# Side-chain chemistry of a nanobody against a bacteriophage protein

A helical surface that mixes hydrophobic and charged side chains poses a double problem: a binder must cover the nonpolar groups while leaving each charge with a partner or with access to water. The site examined here, on a bacteriophage protein from Enterobacterales, was such a surface.

Target sequence: MPVAINCFLEMAKSSIENSGEQWTRNAISRAYYTMYHSALLLTDGYIPTQDEKGQKLPGGVHARLSEYLCGENAALAHSLDRTSAKKVGLKLKTAHHRRVIADYNLDKHVNRIDACSTIKDAEDLQSLIAGMIDTKKTAS

Starting nanobody (VHH): QVQLQESGGGLVQAGGSLRLSCAASGSISSFTHGGWYRQAPGKQREFVAISFDELTHLAGSVKGRFTISRDNAKNTVYLQMNSLEPEDTAVYYCNVFRGVSDYWGQGTQVTVSA

Nothing was measured in the laboratory, and every structure and outcome came from computational prediction. Each design added substitutions to the template, meaning the best sequence so far, and was compared with it. Numbering is sequential along each chain and follows no antibody scheme. Residues belong to the nanobody unless marked as the target's.

## CDR3 and CDR2 across the target helices

Design 1 combined I50->L in CDR2 with F97->V, G99->S and V100->F in CDR3, and the modelled interface deteriorated sharply. In the template, F97 had covered target R112, I113 and C116, I50 had met target I16, and V100 had rested on target H109, while G99 made only slight contact. The variant could not be placed reliably. Loss of the F97 ring may have mattered, but its effect was not isolated.

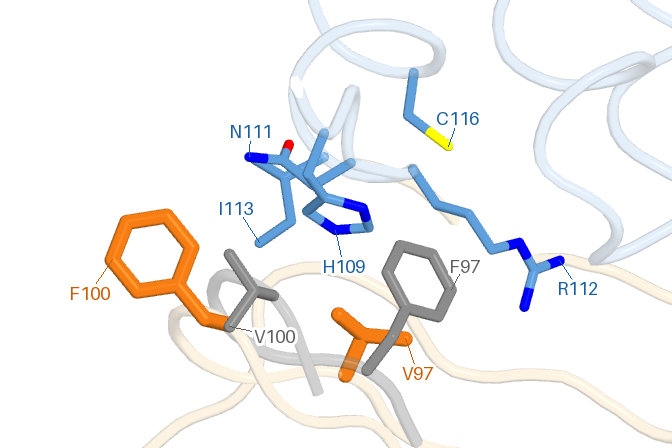
V100->F and F97->V are overlaid on the template's pose near target H109, R112, I113 and C116, with old side chains gray, new ones orange and target residues blue. Here and below, any dashes link polar atoms that lie close in one sampled model; the discussion ignores those that don't recur across predictions.

Design 2 introduced E54->D and L55->W in CDR2, and the modelled interface improved greatly. The shorter D54 kept the salt bridge to target K120. Whereas L55 had packed only against target I119, W55 spread over target C116, I119 and K120 and hydrogen-bonded to target E123. F52 also gained contact with target I113. An indole offers a broad nonpolar face and an NH donor, which probably suited this hydrophobic patch with its acidic edge. Both substitutions were carried forward.

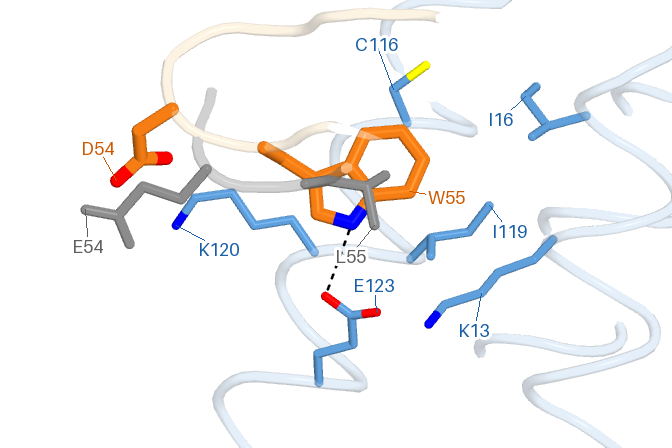
L55->W and E54->D are shown with target C116, I119, K120 and E123.

## CDR1 and CDR2 around target I113 and C116

With H33->I in CDR1 and F52->Y in CDR2, the modelled interface of design 3 improved. H33 had met only target I113, but I33 also reached target R112 and C116, suggesting a better nonpolar fit. Y52 retained the packing on target I113, C116 and S117. Elsewhere, H57 picked up a hydrogen bond to the backbone of target K13, while N95 and D102 lost their polar bonds to target R112 and F97 left target C116. The pair entered the template.

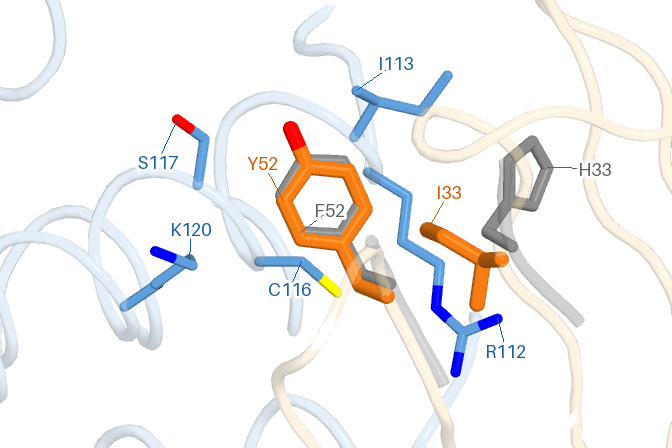
F52->Y and H33->I appear beside target R112, I113, C116 and S117.

Design 4 carried I50->W and D53->W in CDR2. The modelled interface deteriorated severely. I50 had only grazed target I16, R112 and C116, and D53 had brushed target K120. No dependable binding geometry emerged, so it remained an inference that one or both tryptophans were too bulky for the space.

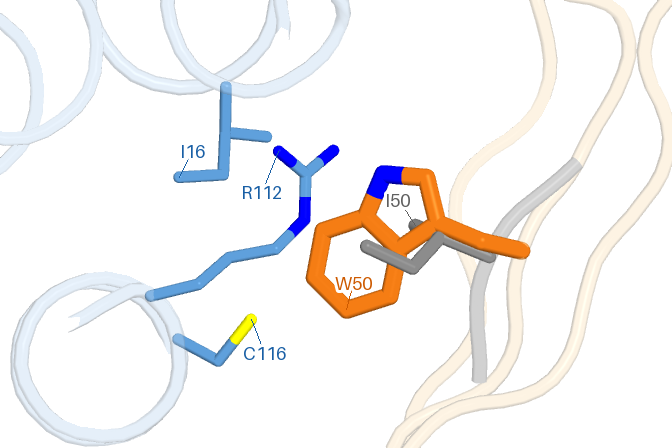
I50->W is shown with target I16, R112 and C116.

Design 5 paired I33->E with H57->G, and a large deterioration of the modelled interface followed. I33 had packed on target R112, I113 and C116, while H57 had both packed against and hydrogen-bonded to target K13 and E17. The new contacts were uncertain. Placing a carboxylate against nonpolar surface and removing the histidine side chain were both plausible costs.

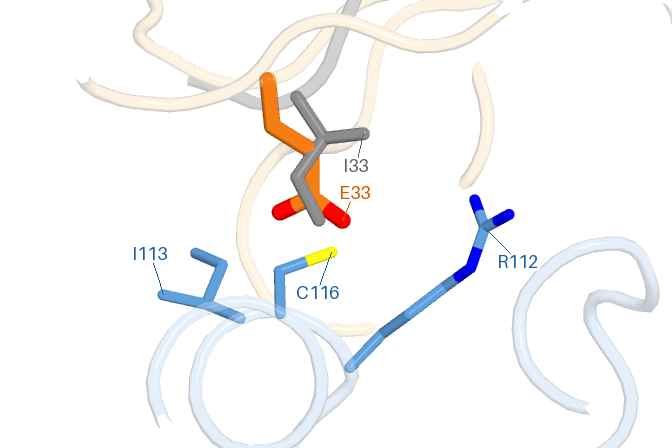
I33->E is superimposed on the template's pose beside target R112, I113 and C116.

After W55->D and G99->T in design 6, the modelled interface deteriorated markedly. G99 had scarcely reached target N111 and I113, whereas W55 had supplied broad packing and the hydrogen bond to target E123. Although the variant had no trustworthy pose, aspartate was the likelier cause, being too small to cover the patch and liable to repel that glutamate.

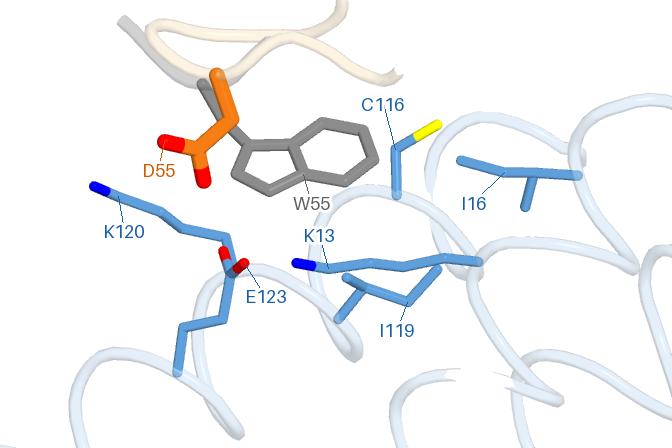
W55->D is drawn with target I16, C116, I119, K120 and E123.

Design 7 joined Y52->E to N95->H in CDR3, and the modelled interface deteriorated greatly. E52 still touched target I113 and C116 but no longer target S117. Position 95 traded a marginal contact with target R112 for one with target S19. The D54 salt bridge to target K120 and the F97 packing on target I113 also disappeared. A charged side chain probably made a poor replacement for the ring on this largely nonpolar surface.

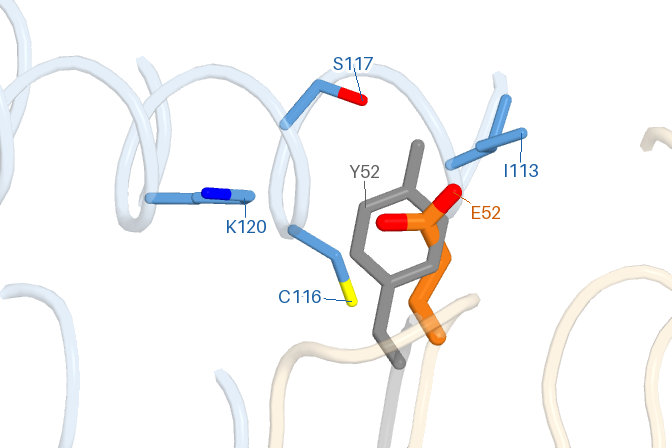
Y52->E is shown against target I113, C116, S117 and K120.

## The rim and the central patch

Design 8 brought together T32->E, D53->E, R98->I and V100->G, spanning all three CDRs, and the modelled interface improved. T32 had lacked a steady contact, but E32 packed on target I113, presumably through its methylene groups. E53 remained at the fringe of target K120, position 98 still had no stable partner, and G100 gave up a faint contact with target H109.

Elsewhere, W55 gained packing on target I16, and N95 and D102 gained a hydrogen bond and packing, respectively, with target R112. F97 left that arginine, and H57 lost its bond to the backbone of target K13. The benefit may therefore have been partly indirect and could not be assigned to one substitution. All four joined the template.

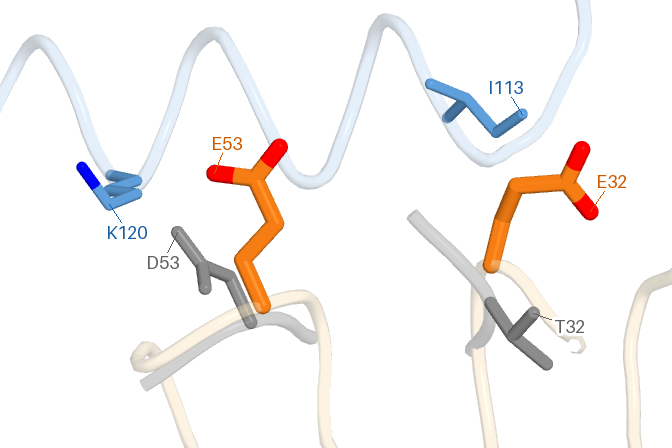
D53->E and T32->E appear with target I113 and K120.

Design 9 combined I33->H, Y52->F, D54->E and W55->F. The modelled interface deteriorated steeply, and no reliable pose remained. The first three substitutions restored starting residues at positions facing target R112, I113, C116, S117 and K120. Phenylalanine at 55 offered a smaller ring and no donor for target E123. Aromatic character at 52 and 55 was apparently insufficient in this combination.

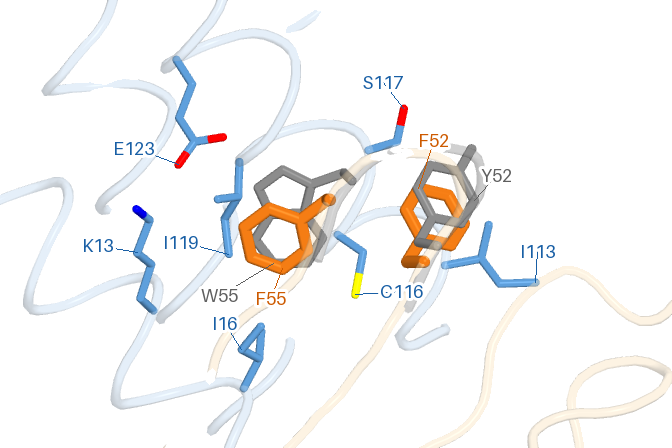
W55->F and Y52->F are shown with target I16, I113, C116, S117, I119 and E123.

In design 10, Y52->I accompanied N95->V, F97->L and D102->E, and the modelled interface deteriorated substantially. I52 kept target I113 and C116 but lost target S117 and K120. V95 could not preserve the hydrogen bond to target R112, and L97 only skimmed target I113. E102 maintained the salt bridge to target R112, and framework Y37 gained hydrogen bonds to that arginine and the backbone of target E17, but W55 left target I16. The new polar bonds seemingly did not offset the thinner packing.

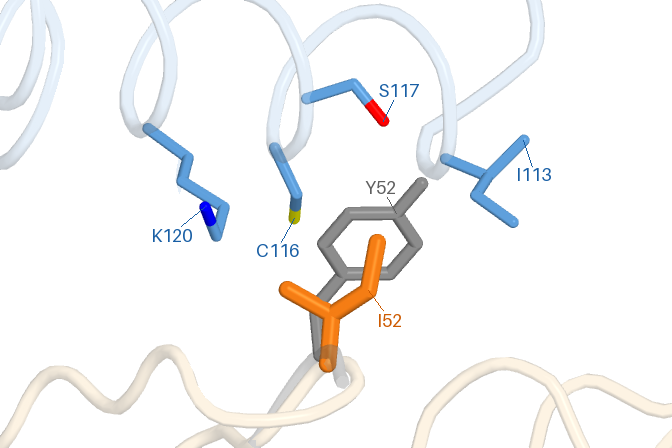
Y52->I is drawn beside target I113, C116, S117 and K120.

Design 11 contained I33->A, I50->R, Y52->F and D102->V, and its modelled interface deteriorated sharply. With the variant's placement unresolved, only the former contacts offered clues. Alanine would cover less of target R112 and I113, arginine would bring charge next to target I16, and valine could not form the salt bridge to target R112. Position 52 kept its ring but lost its hydroxyl. Any of these could have contributed.

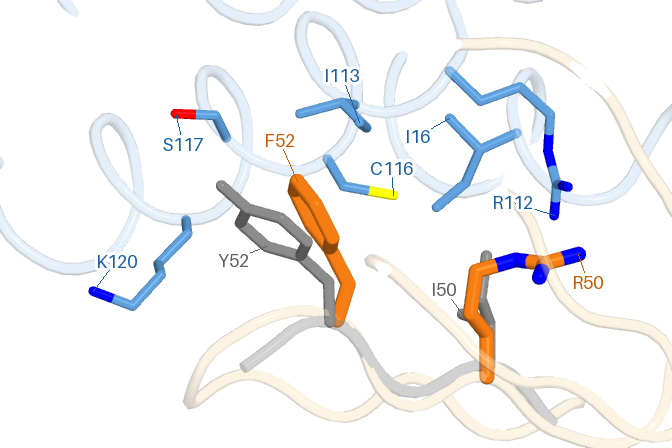
Y52->F and I50->R are overlaid on the template's pose near target I16, R112, I113, C116 and S117.

When design 12 paired I33->Q with W55->D, the modelled interface deteriorated heavily. Polar groups replaced the isoleucine on target R112 and I113 and the indole on target I16, C116, I119 and K120, and no credible arrangement was predicted. The resemblance to design 6 suggested that aspartate was unsuitable at 55, although neither design tested it alone.

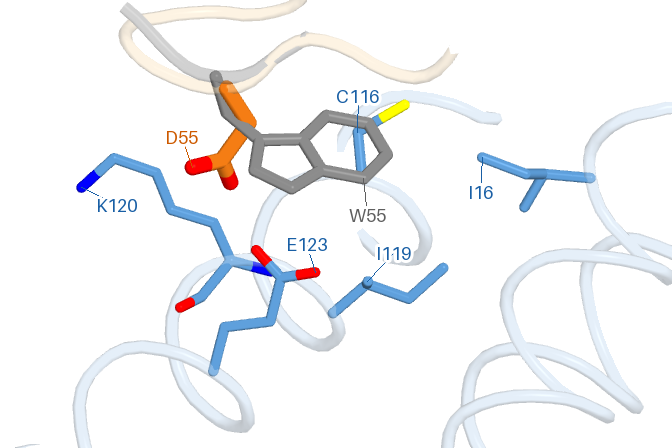
W55->D is laid onto the template's pose with target I16, C116, I119, K120 and E123.

Design 13 introduced E32->Q, Y52->I, D54->Y and W55->R, with a severe deterioration of the modelled interface. Its contacts could not be established. The substitutions altered a residue resting on target I113, replaced both CDR2 rings that had covered target C116, and removed the acid paired with target K120. R55 might also have repelled that lysine.

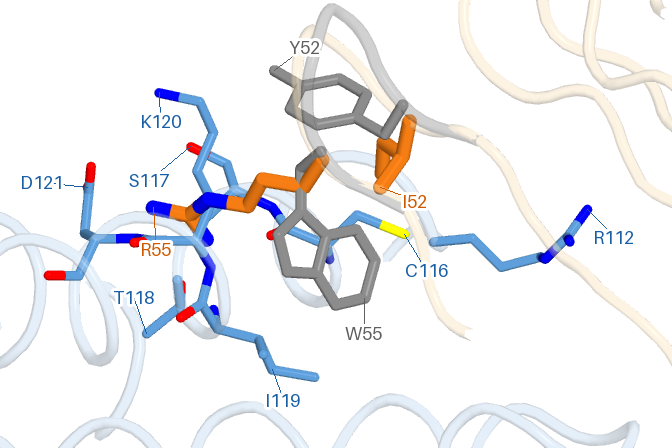
W55->R and Y52->I are superimposed on the template's pose near target C116, S117, I119 and K120.

## The flank around target R112 and E17

Design 14 made the CDR3 substitutions F97->Y and D102->E, and the modelled interface was essentially unchanged. The ring at 97 moved its packing from target I113 to target R112. E102 lost the aspartate's packing and salt bridge with that arginine and only brushed target S19. Y37 gained a hydrogen bond to target R112, while W55 lost contact with target I16. Gains and losses appeared to balance, and the existing template was kept.

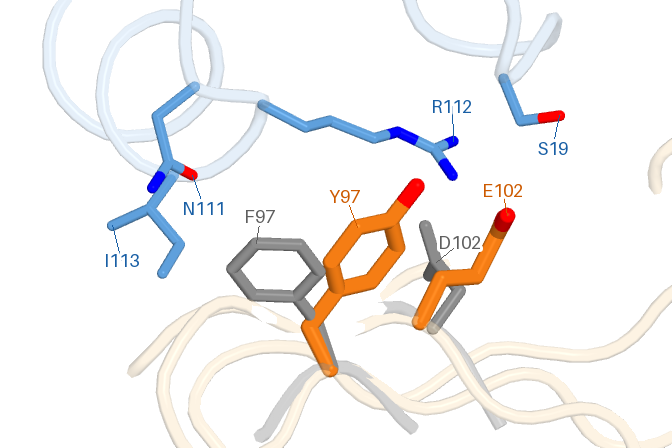
F97->Y and D102->E appear with target S19, N111, R112 and I113.

Design 15 combined I33->P, Y52->T, H57->R and N95->W, and the modelled interface deteriorated greatly. I33 and Y52 had flanked target I113, H57 had engaged target K13 and E17, and N95 had hydrogen-bonded to target R112. The prediction settled on no clear pose. Backbone strain from proline, reduced coverage by threonine, and crowding by arginine or tryptophan were all possible causes.

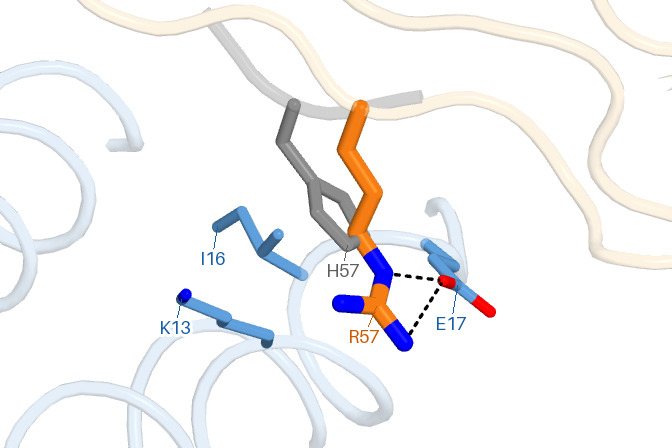
H57->R is shown with target K13, I16 and E17.

## The whole interface

Design 8 was the best overall, carrying T32->E, H33->I, F52->Y, D53->E, E54->D, L55->W, R98->I and V100->G. Its modelled interface was greatly improved over the starting nanobody's and was predicted with confidence.

Final sequence: QVQLQESGGGLVQAGGSLRLSCAASGSISSFEIGGWYRQAPGKQREFVAISYEDWTHLAGSVKGRFTISRDNAKNTVYLQMNSLEPEDTAVYYCNVFIGGSDYWGQGTQVTVSA

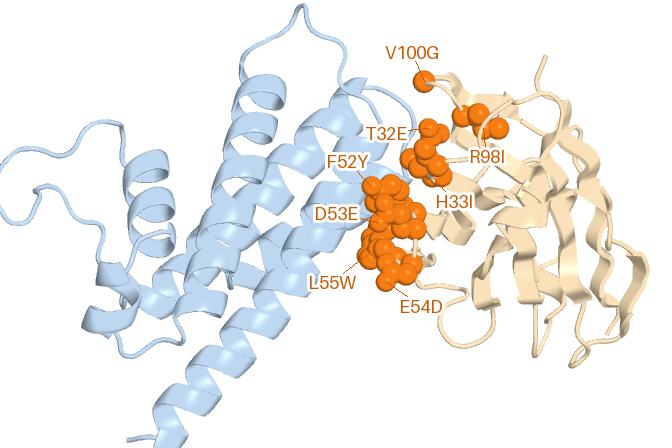
The final complex is shown with the target in pale blue, the nanobody in pale orange and side chains that differ from the start as orange spheres.

The predictions favored broad nonpolar coverage of target I16, I113, C116 and I119, with polar partners for the surrounding charges. CDR2 carried most of the interface: tryptophan at 55 packed widely and reached target E123, tyrosine at 52 lay across the central patch, aspartate at 54 paired with target K120, and isoleucine at 50 met target I16. H57 and framework F47 engaged target E17, while I33, E32 and an aromatic ring at 97 extended the packing around target I113. N95 and D102 partnered target R112, although their bonds to it could be lost without an overall decline.

Because substitutions always came in groups, preferences at single positions remained inferences. The predictions disfavored designs with small or charged replacements for the rings at 52 and 55, bulky or charged residues at 50, polar residues, alanine or proline in place of I33, or the loss of H57. The peripheral positions 53, 98 and 100 appeared to leave more room for variation.